# Side-chain edits in a minibinder against AMN1-like 1

The target is AMN1-like 1 from Eucarida, possibly a single domain of the protein. Its binding site combines a short strand, a helix and neighbouring loops.

Target sequence: MPEPPVVENNNFSENSLMGLGEGKSMLRVVALNGLCGVTDGVIGSLVGGCPQLQEVHISSTSITNHALTALANLTQLVCLNIGKTQISDIGIQQLVSGGVGQSLRELRIDGCVRLTDDSIESICHCCTHLNILCFHHCPRLSDRSRELVDEYKAWRMKQLTWTVY

Starting binder, 65 residues: MEFLRLFRDEDAPDGTWKIEIRDDDGRPLVLLETPVADDAKLAAAVRYLRDGVIPADATRTRRRR

The binder's first strand pairs with the target's strand around Val29 and Ala31, while its helix lies against the target's helix. Every structure and binding outcome here comes from computation, and none from measurement. Each variant is compared with the parent sequence, the best design up to that point, and edits carry forward only where stated.

## Aspartate 14 to histidine

What happens when a binder loop gives up a negative charge? Predicted binding stays about the same. Neither Asp14 nor His14 makes lasting contact with the target, which probably explains the indifference.

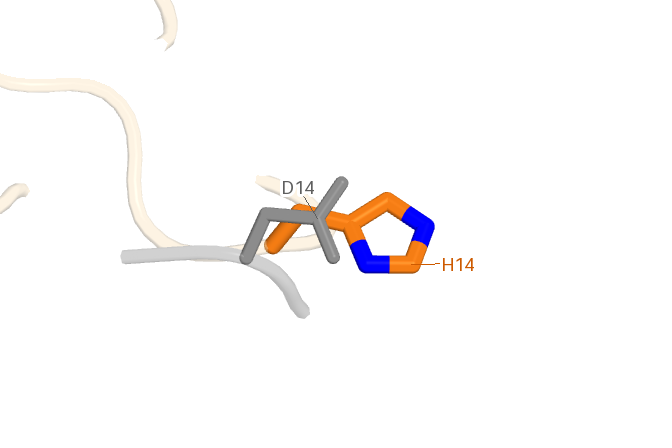
Aspartate 14 to histidine, with the old side chain gray and the new one orange; target residues, blue in close-ups, are too distant to appear here. Throughout, dashed lines are the polar contacts of just the one model drawn; the text goes by what most predictions agree on, which may be fewer bonds.

## Alanine 37 to histidine

How does a ring fare in place of this loop's methyl group? The edit is predicted to weaken binding. The binder's Ala37 nestles against target Asn10, Asn11 and Phe12, and its backbone hydrogen-bonds to Asn10. The variant cannot be placed reliably, so its contacts are unknown, but histidine may be too large for the space.

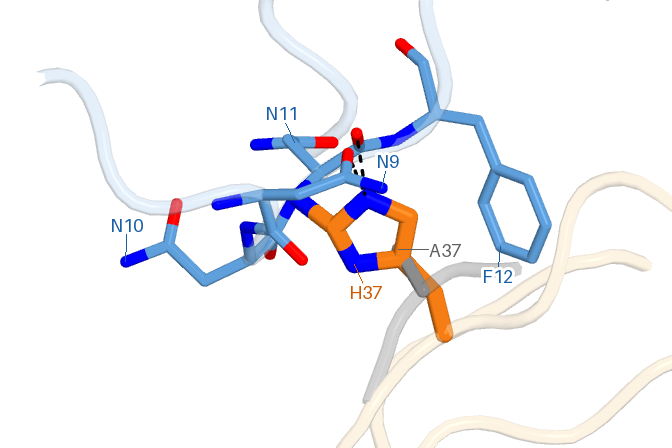
Alanine 37 to histidine, beside target Asn9, Asn10, Asn11 and Phe12.

## Leucine 6 to tyrosine

What does an aromatic residue do at this first-strand position? It brings a predicted loss. The binder's Leu6 sits among target Phe12, Leu32 and Leu35, with a backbone hydrogen bond to Ala31. No dependable complex emerges with tyrosine, whose length and polar hydroxyl plausibly suit this hydrophobic pocket poorly.

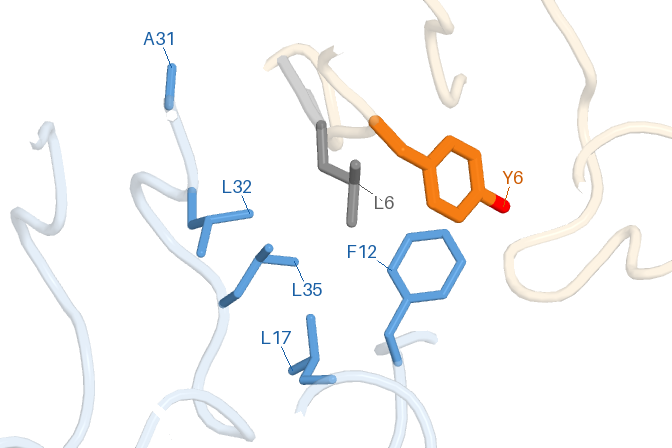
Leucine 6 to tyrosine, overlaid on the parent's pose near target Phe12, Leu32 and Leu35.

## Valine 46 to alanine

What follows from trimming this side chain on the binder's helix? Predicted binding hardly moves. Ala46 touches target Gly19 and Leu20 as valine does, and the binder's Leu42 now reaches Leu20 too, perhaps making up for the missing bulk.

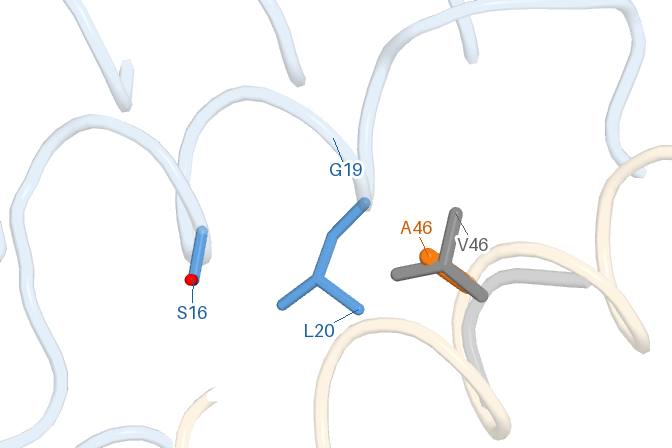
Valine 46 to alanine, with target Ser16, Gly19 and Leu20.

## Arginine 50 to leucine

How does a hydrophobic replacement fare farther along the helix? The result is a large predicted loss. The binder's Arg50 rests against target Gly23, whereas the leucine variant has no well-defined placement. Arginine makes no salt bridge to the target here, and its modest contact does not explain the size of the effect.

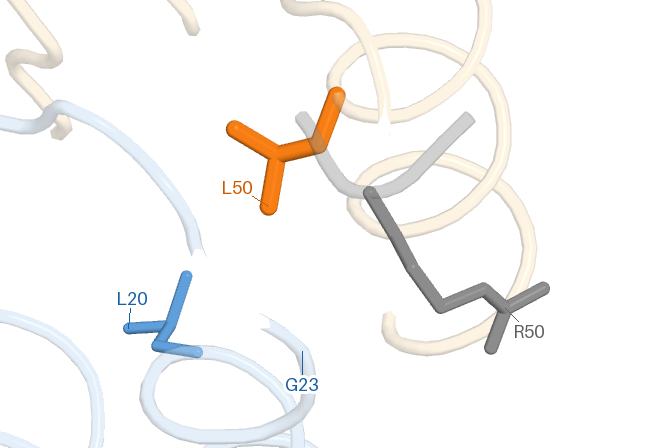
Arginine 50 to leucine, overlaid on the parent's pose near target Leu20 and Gly23.

## Valine 36 to asparagine

What if this binder loop position becomes polar? Binding is predicted to remain much the same. Both residues only graze target Asn10. The backbone hydrogen bond from binder Ala37 to Asn10 disappears, suggesting that this bond is dispensable.

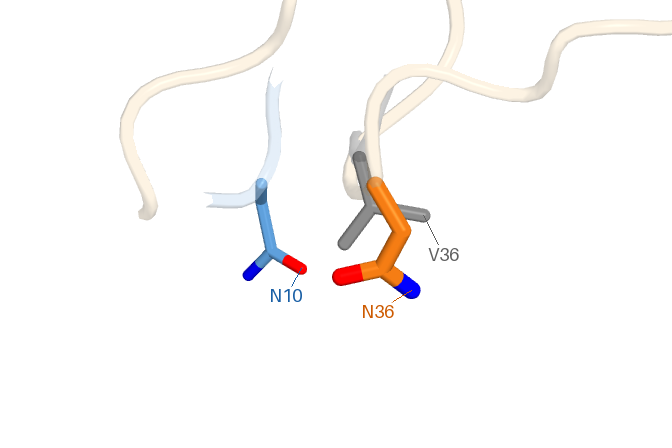
Valine 36 to asparagine, near target Asn10.

## Leucine 42 to glutamine

What does an amide do at this point in the helix? Glutamine is predicted to weaken binding. The binder's Leu42 lies against target Phe12, Ser16 and Leu17, and the variant's position is uncertain. A likely reason is the cost of burying a polar group against a largely hydrophobic surface.

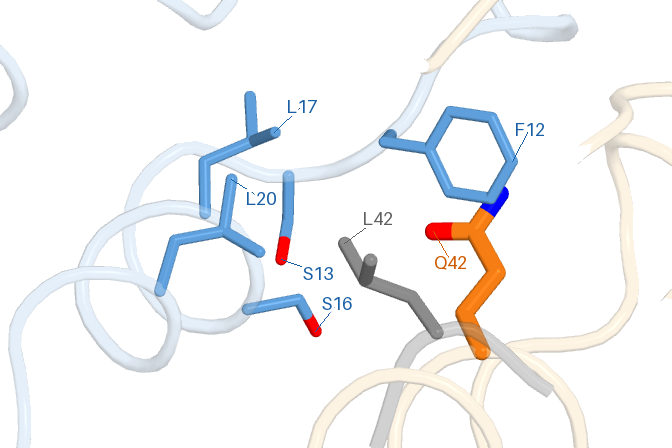
Leucine 42 to glutamine, overlaid on the parent's pose near target Phe12, Ser16 and Leu17.

## Arginine 5 to proline

How does the first strand respond to proline? A predicted loss follows. The binder's Arg5 touches target Ala31, but the variant yields no trustworthy arrangement. Proline lacks a backbone NH and restricts the chain's angles, so it may distort the strand where its neighbours pair with the target.

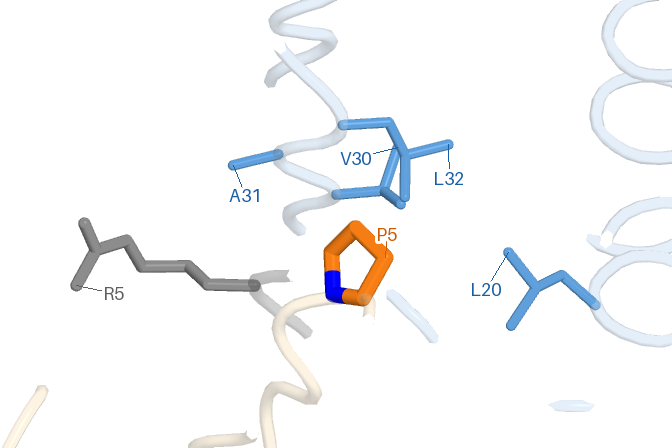
Arginine 5 to proline, overlaid on the parent's pose near target Val30, Ala31 and Leu32.

## Leucine 4 to tyrosine

What does tyrosine do in the middle of that strand? It is predicted to weaken binding greatly. The binder's Leu4 meets target Leu20 and Leu27 while its backbone hydrogen-bonds to Val29 and Ala31. The variant cannot be positioned with confidence; a bulky ring could upset both the packing and the strand pairing.

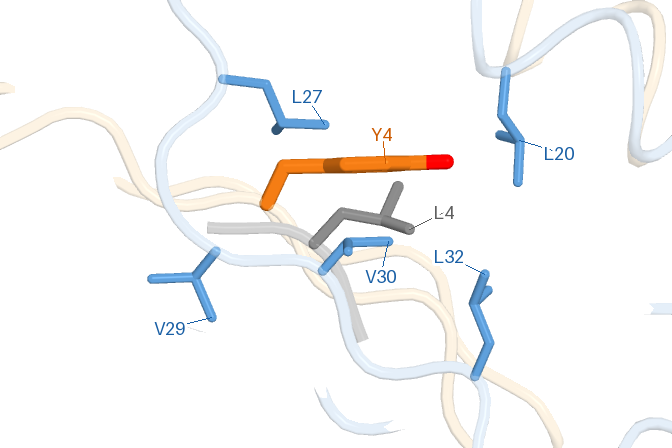
Leucine 4 to tyrosine, among target Leu20, Leu27 and Val29.

## Phenylalanine 3 to glutamate

What happens when an acid replaces a ring on the first strand? The edit produces a large predicted gain and enters the parent sequence. The binder's Glu3 keeps phenylalanine's contacts with target Arg28 and Val29 and adds a salt bridge to Arg28. Binder Met1 also gains contact with target Met26. Pairing opposite charges beside the joined strands is the likeliest source of the gain.

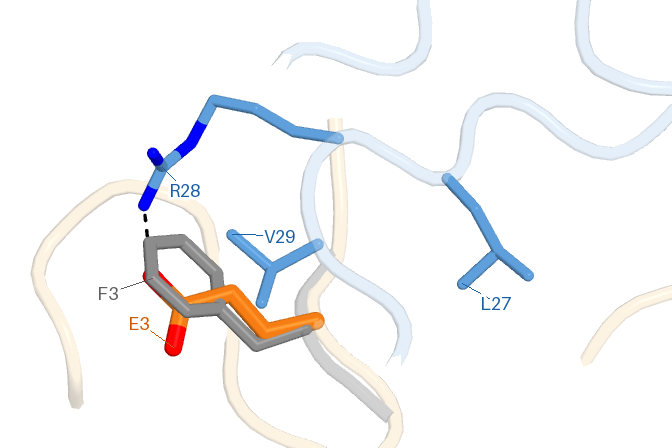
Phenylalanine 3 to glutamate, with target Leu27, Arg28 and Val29.

## Methionine 1 to serine and aspartate 39 to valine

How do joint edits to the binder's tip and helix fare? Together they cause a large predicted loss. In the parent sequence, Met1 touches target Met26, Arg28 and Gln52, while Asp39 hydrogen-bonds to target Ser13 and Ser16. The variant has no reliable placement. Serine offers less packing surface and valine's side chain cannot hydrogen-bond, so either edit could be responsible.

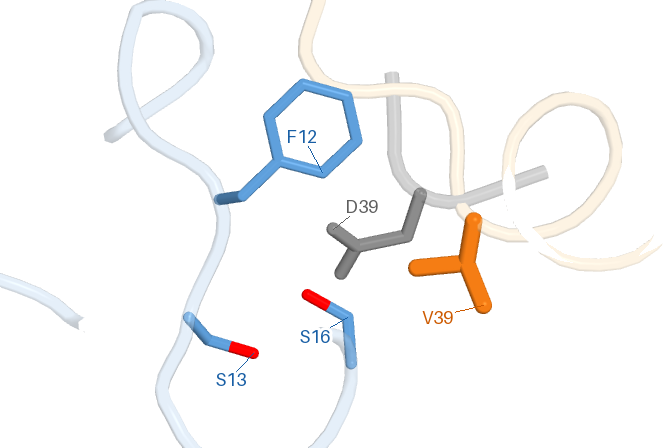
Aspartate 39 to valine, near target Phe12, Ser13 and Ser16.

## Glutamate 2 to leucine and isoleucine 19 to tryptophan

What comes of editing the first and second strands together? The pair is predicted to weaken binding sharply. The binder's Leu2 keeps Glu2's backbone hydrogen bonds to target Met26 and Arg28 and adds one to Val29. Binder Trp19, however, loses the contact that Ile19 makes with target Phe12. That casts suspicion on tryptophan, although removing glutamate's charge may also matter.

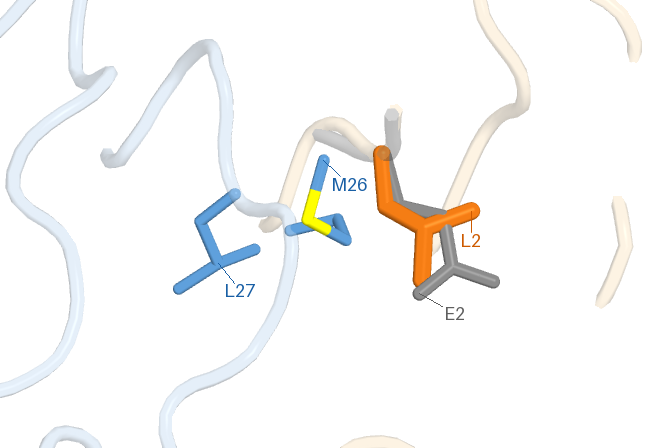
Glutamate 2 to leucine, beside target Met26 and Leu27.

## Leucine 6 to isoleucine

What does moving a side-chain branch do? It is predicted to strengthen binding, and Ile6 joins Glu3 in the parent sequence. Isoleucine retains the contacts with target Phe12, Leu32 and Leu35 and the backbone bond to Ala31. Nearby, binder Trp17 gains a hydrogen bond to the backbone of target Asn10 and contact with Asn11. Given the tyrosine result, the pocket seems to prefer a compact aliphatic group, and isoleucine's preference for strands may help.

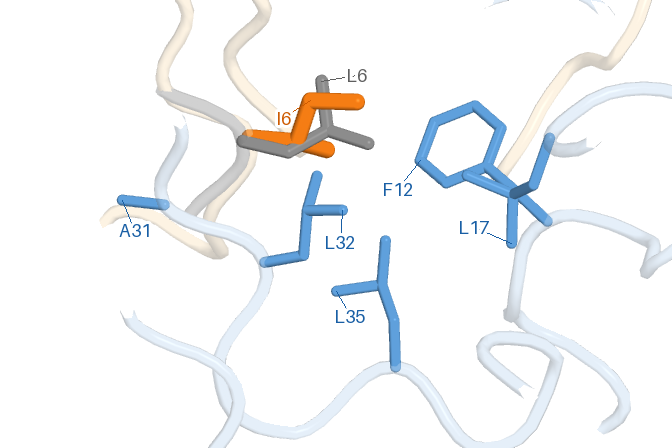
Leucine 6 to isoleucine, among target Phe12, Leu32 and Leu35.

## Tryptophan 17 to serine and isoleucine 19 to tryptophan

What if tryptophan shifts along the second strand? The predicted loss is large. The binder's Trp17 hydrogen-bonds to target Asn10 and covers Asn11, Phe12 and Leu35, while binder Ile19 also meets Phe12. The variant finds no convincing fit. Serine probably leaves a gap, but Trp19 appears in the earlier losing pair too, so neither edit can be singled out.

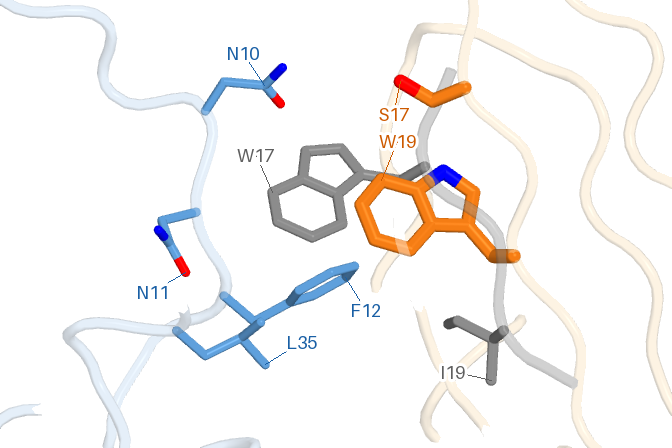
Tryptophan 17 to serine and isoleucine 19 to tryptophan, overlaid on the parent's pose near target Asn10, Asn11, Phe12 and Leu35.

## Valine 46 to arginine

How does a long, charged residue fare at this helix position? Predicted binding is essentially unchanged. The binder's Arg46 preserves contact with target Gly19 and Leu20 and adds a hydrogen bond to the backbone of Ser16. The cost of immobilising a flexible side chain may offset that bond.

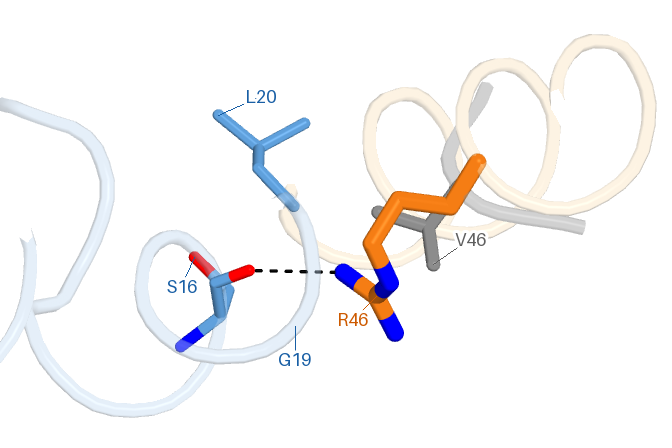
Valine 46 to arginine, with target Ser16, Gly19 and Leu20.

## Valine 36 to histidine

What does histidine do at this binder loop position? No appreciable change in binding is predicted. Like valine and asparagine, it merely brushes target Asn10, consistent with a tolerant spot on the rim of the interface.

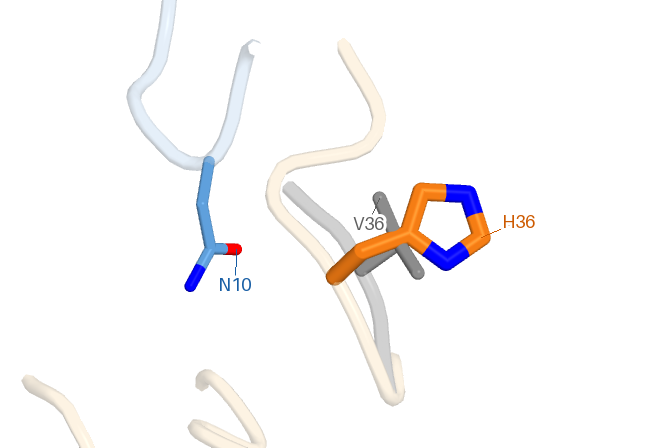
Valine 36 to histidine, near target Asn10.

## Alanine 37 to valine

What follows from branching the next residue in the loop? Valine is predicted to weaken binding. The binder's Val37 touches target Phe12 and Leu35 but gives up alanine's contacts with Asn10 and Asn11. Binder Ile6 loses target Phe12, and binder Trp17 loses part of its hold on Asn10. As with histidine here, extra bulk appears to crowd a close-fitting cluster.

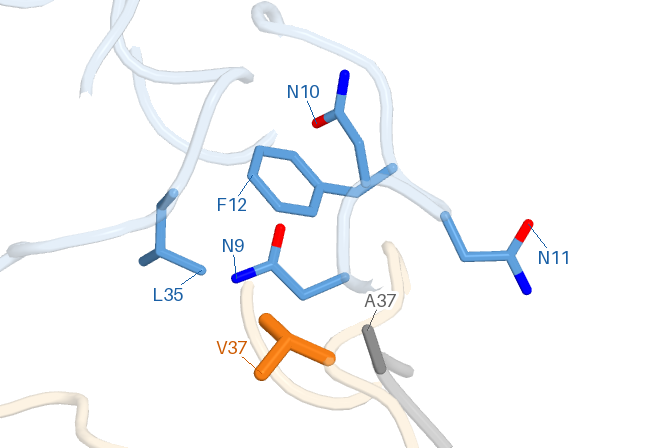
Alanine 37 to valine, with target Asn10, Asn11, Phe12 and Leu35.

## Valine 46 to isoleucine and arginine 60 to tyrosine

How do edits to the helix and fourth strand combine? They give a predicted gain, and both are kept. The binder's Ile46 touches target Gly19 and Leu20 just as valine does, while neither Arg60 nor Tyr60 steadily engages the target. Isoleucine might fill the space better, or tyrosine might support the binder's fold, but the contacts do not settle the cause.

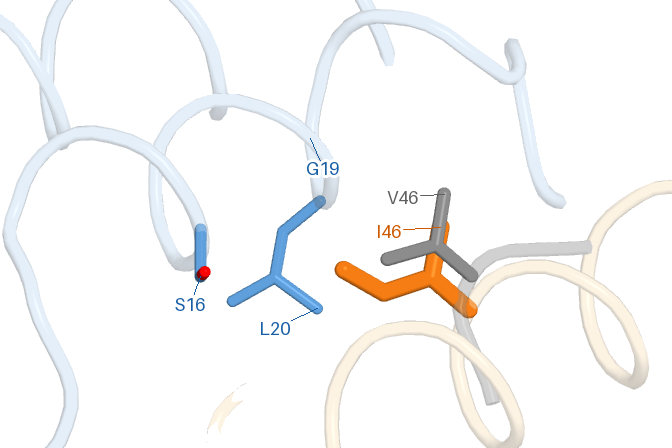
Valine 46 to isoleucine, with target Ser16, Gly19 and Leu20.

## The resulting design and what the target favors

The best design carries Glu3, Ile6, Ile46 and Tyr60, for a large predicted gain over the start, and its interface is modelled with confidence.

Final sequence: MEELRIFRDEDAPDGTWKIEIRDDDGRPLVLLETPVADDAKLAAAIRYLRDGVIPADATYTRRRR

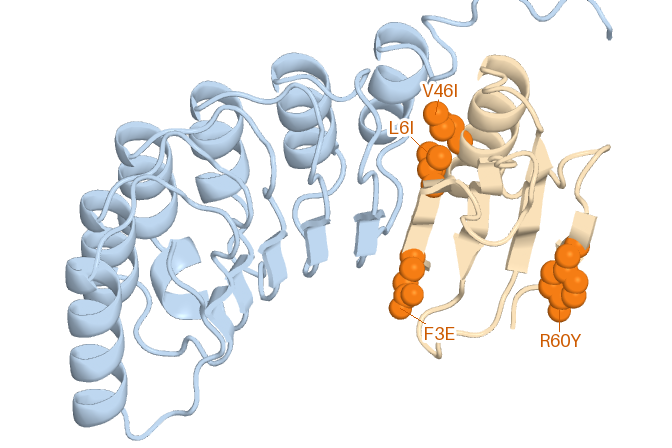
The whole final complex, with the target pale blue, the binder pale orange and side chains that differ from the start as orange spheres.

The predictions favor a binder strand that pairs with the target's backbone from Met26 to Ala31, carrying glutamate at position 3 for target Arg28, leucine at 4 and isoleucine at 6. Around target Phe12, they favor a small alanine at binder position 37 and a hydrophobic leucine at 42. They also support keeping binder Arg50, for unclear reasons, and Met1, Glu2, the aromatic Trp17, the aliphatic Ile19 and the hydrogen-bonding Asp39, on evidence from paired edits only.

Binder positions 14, 36 and 46 tolerate the replacements tried. The predictions argue against tyrosine at 4 or 6, proline in the pairing strand, added bulk at 37 and a polar amide at 42.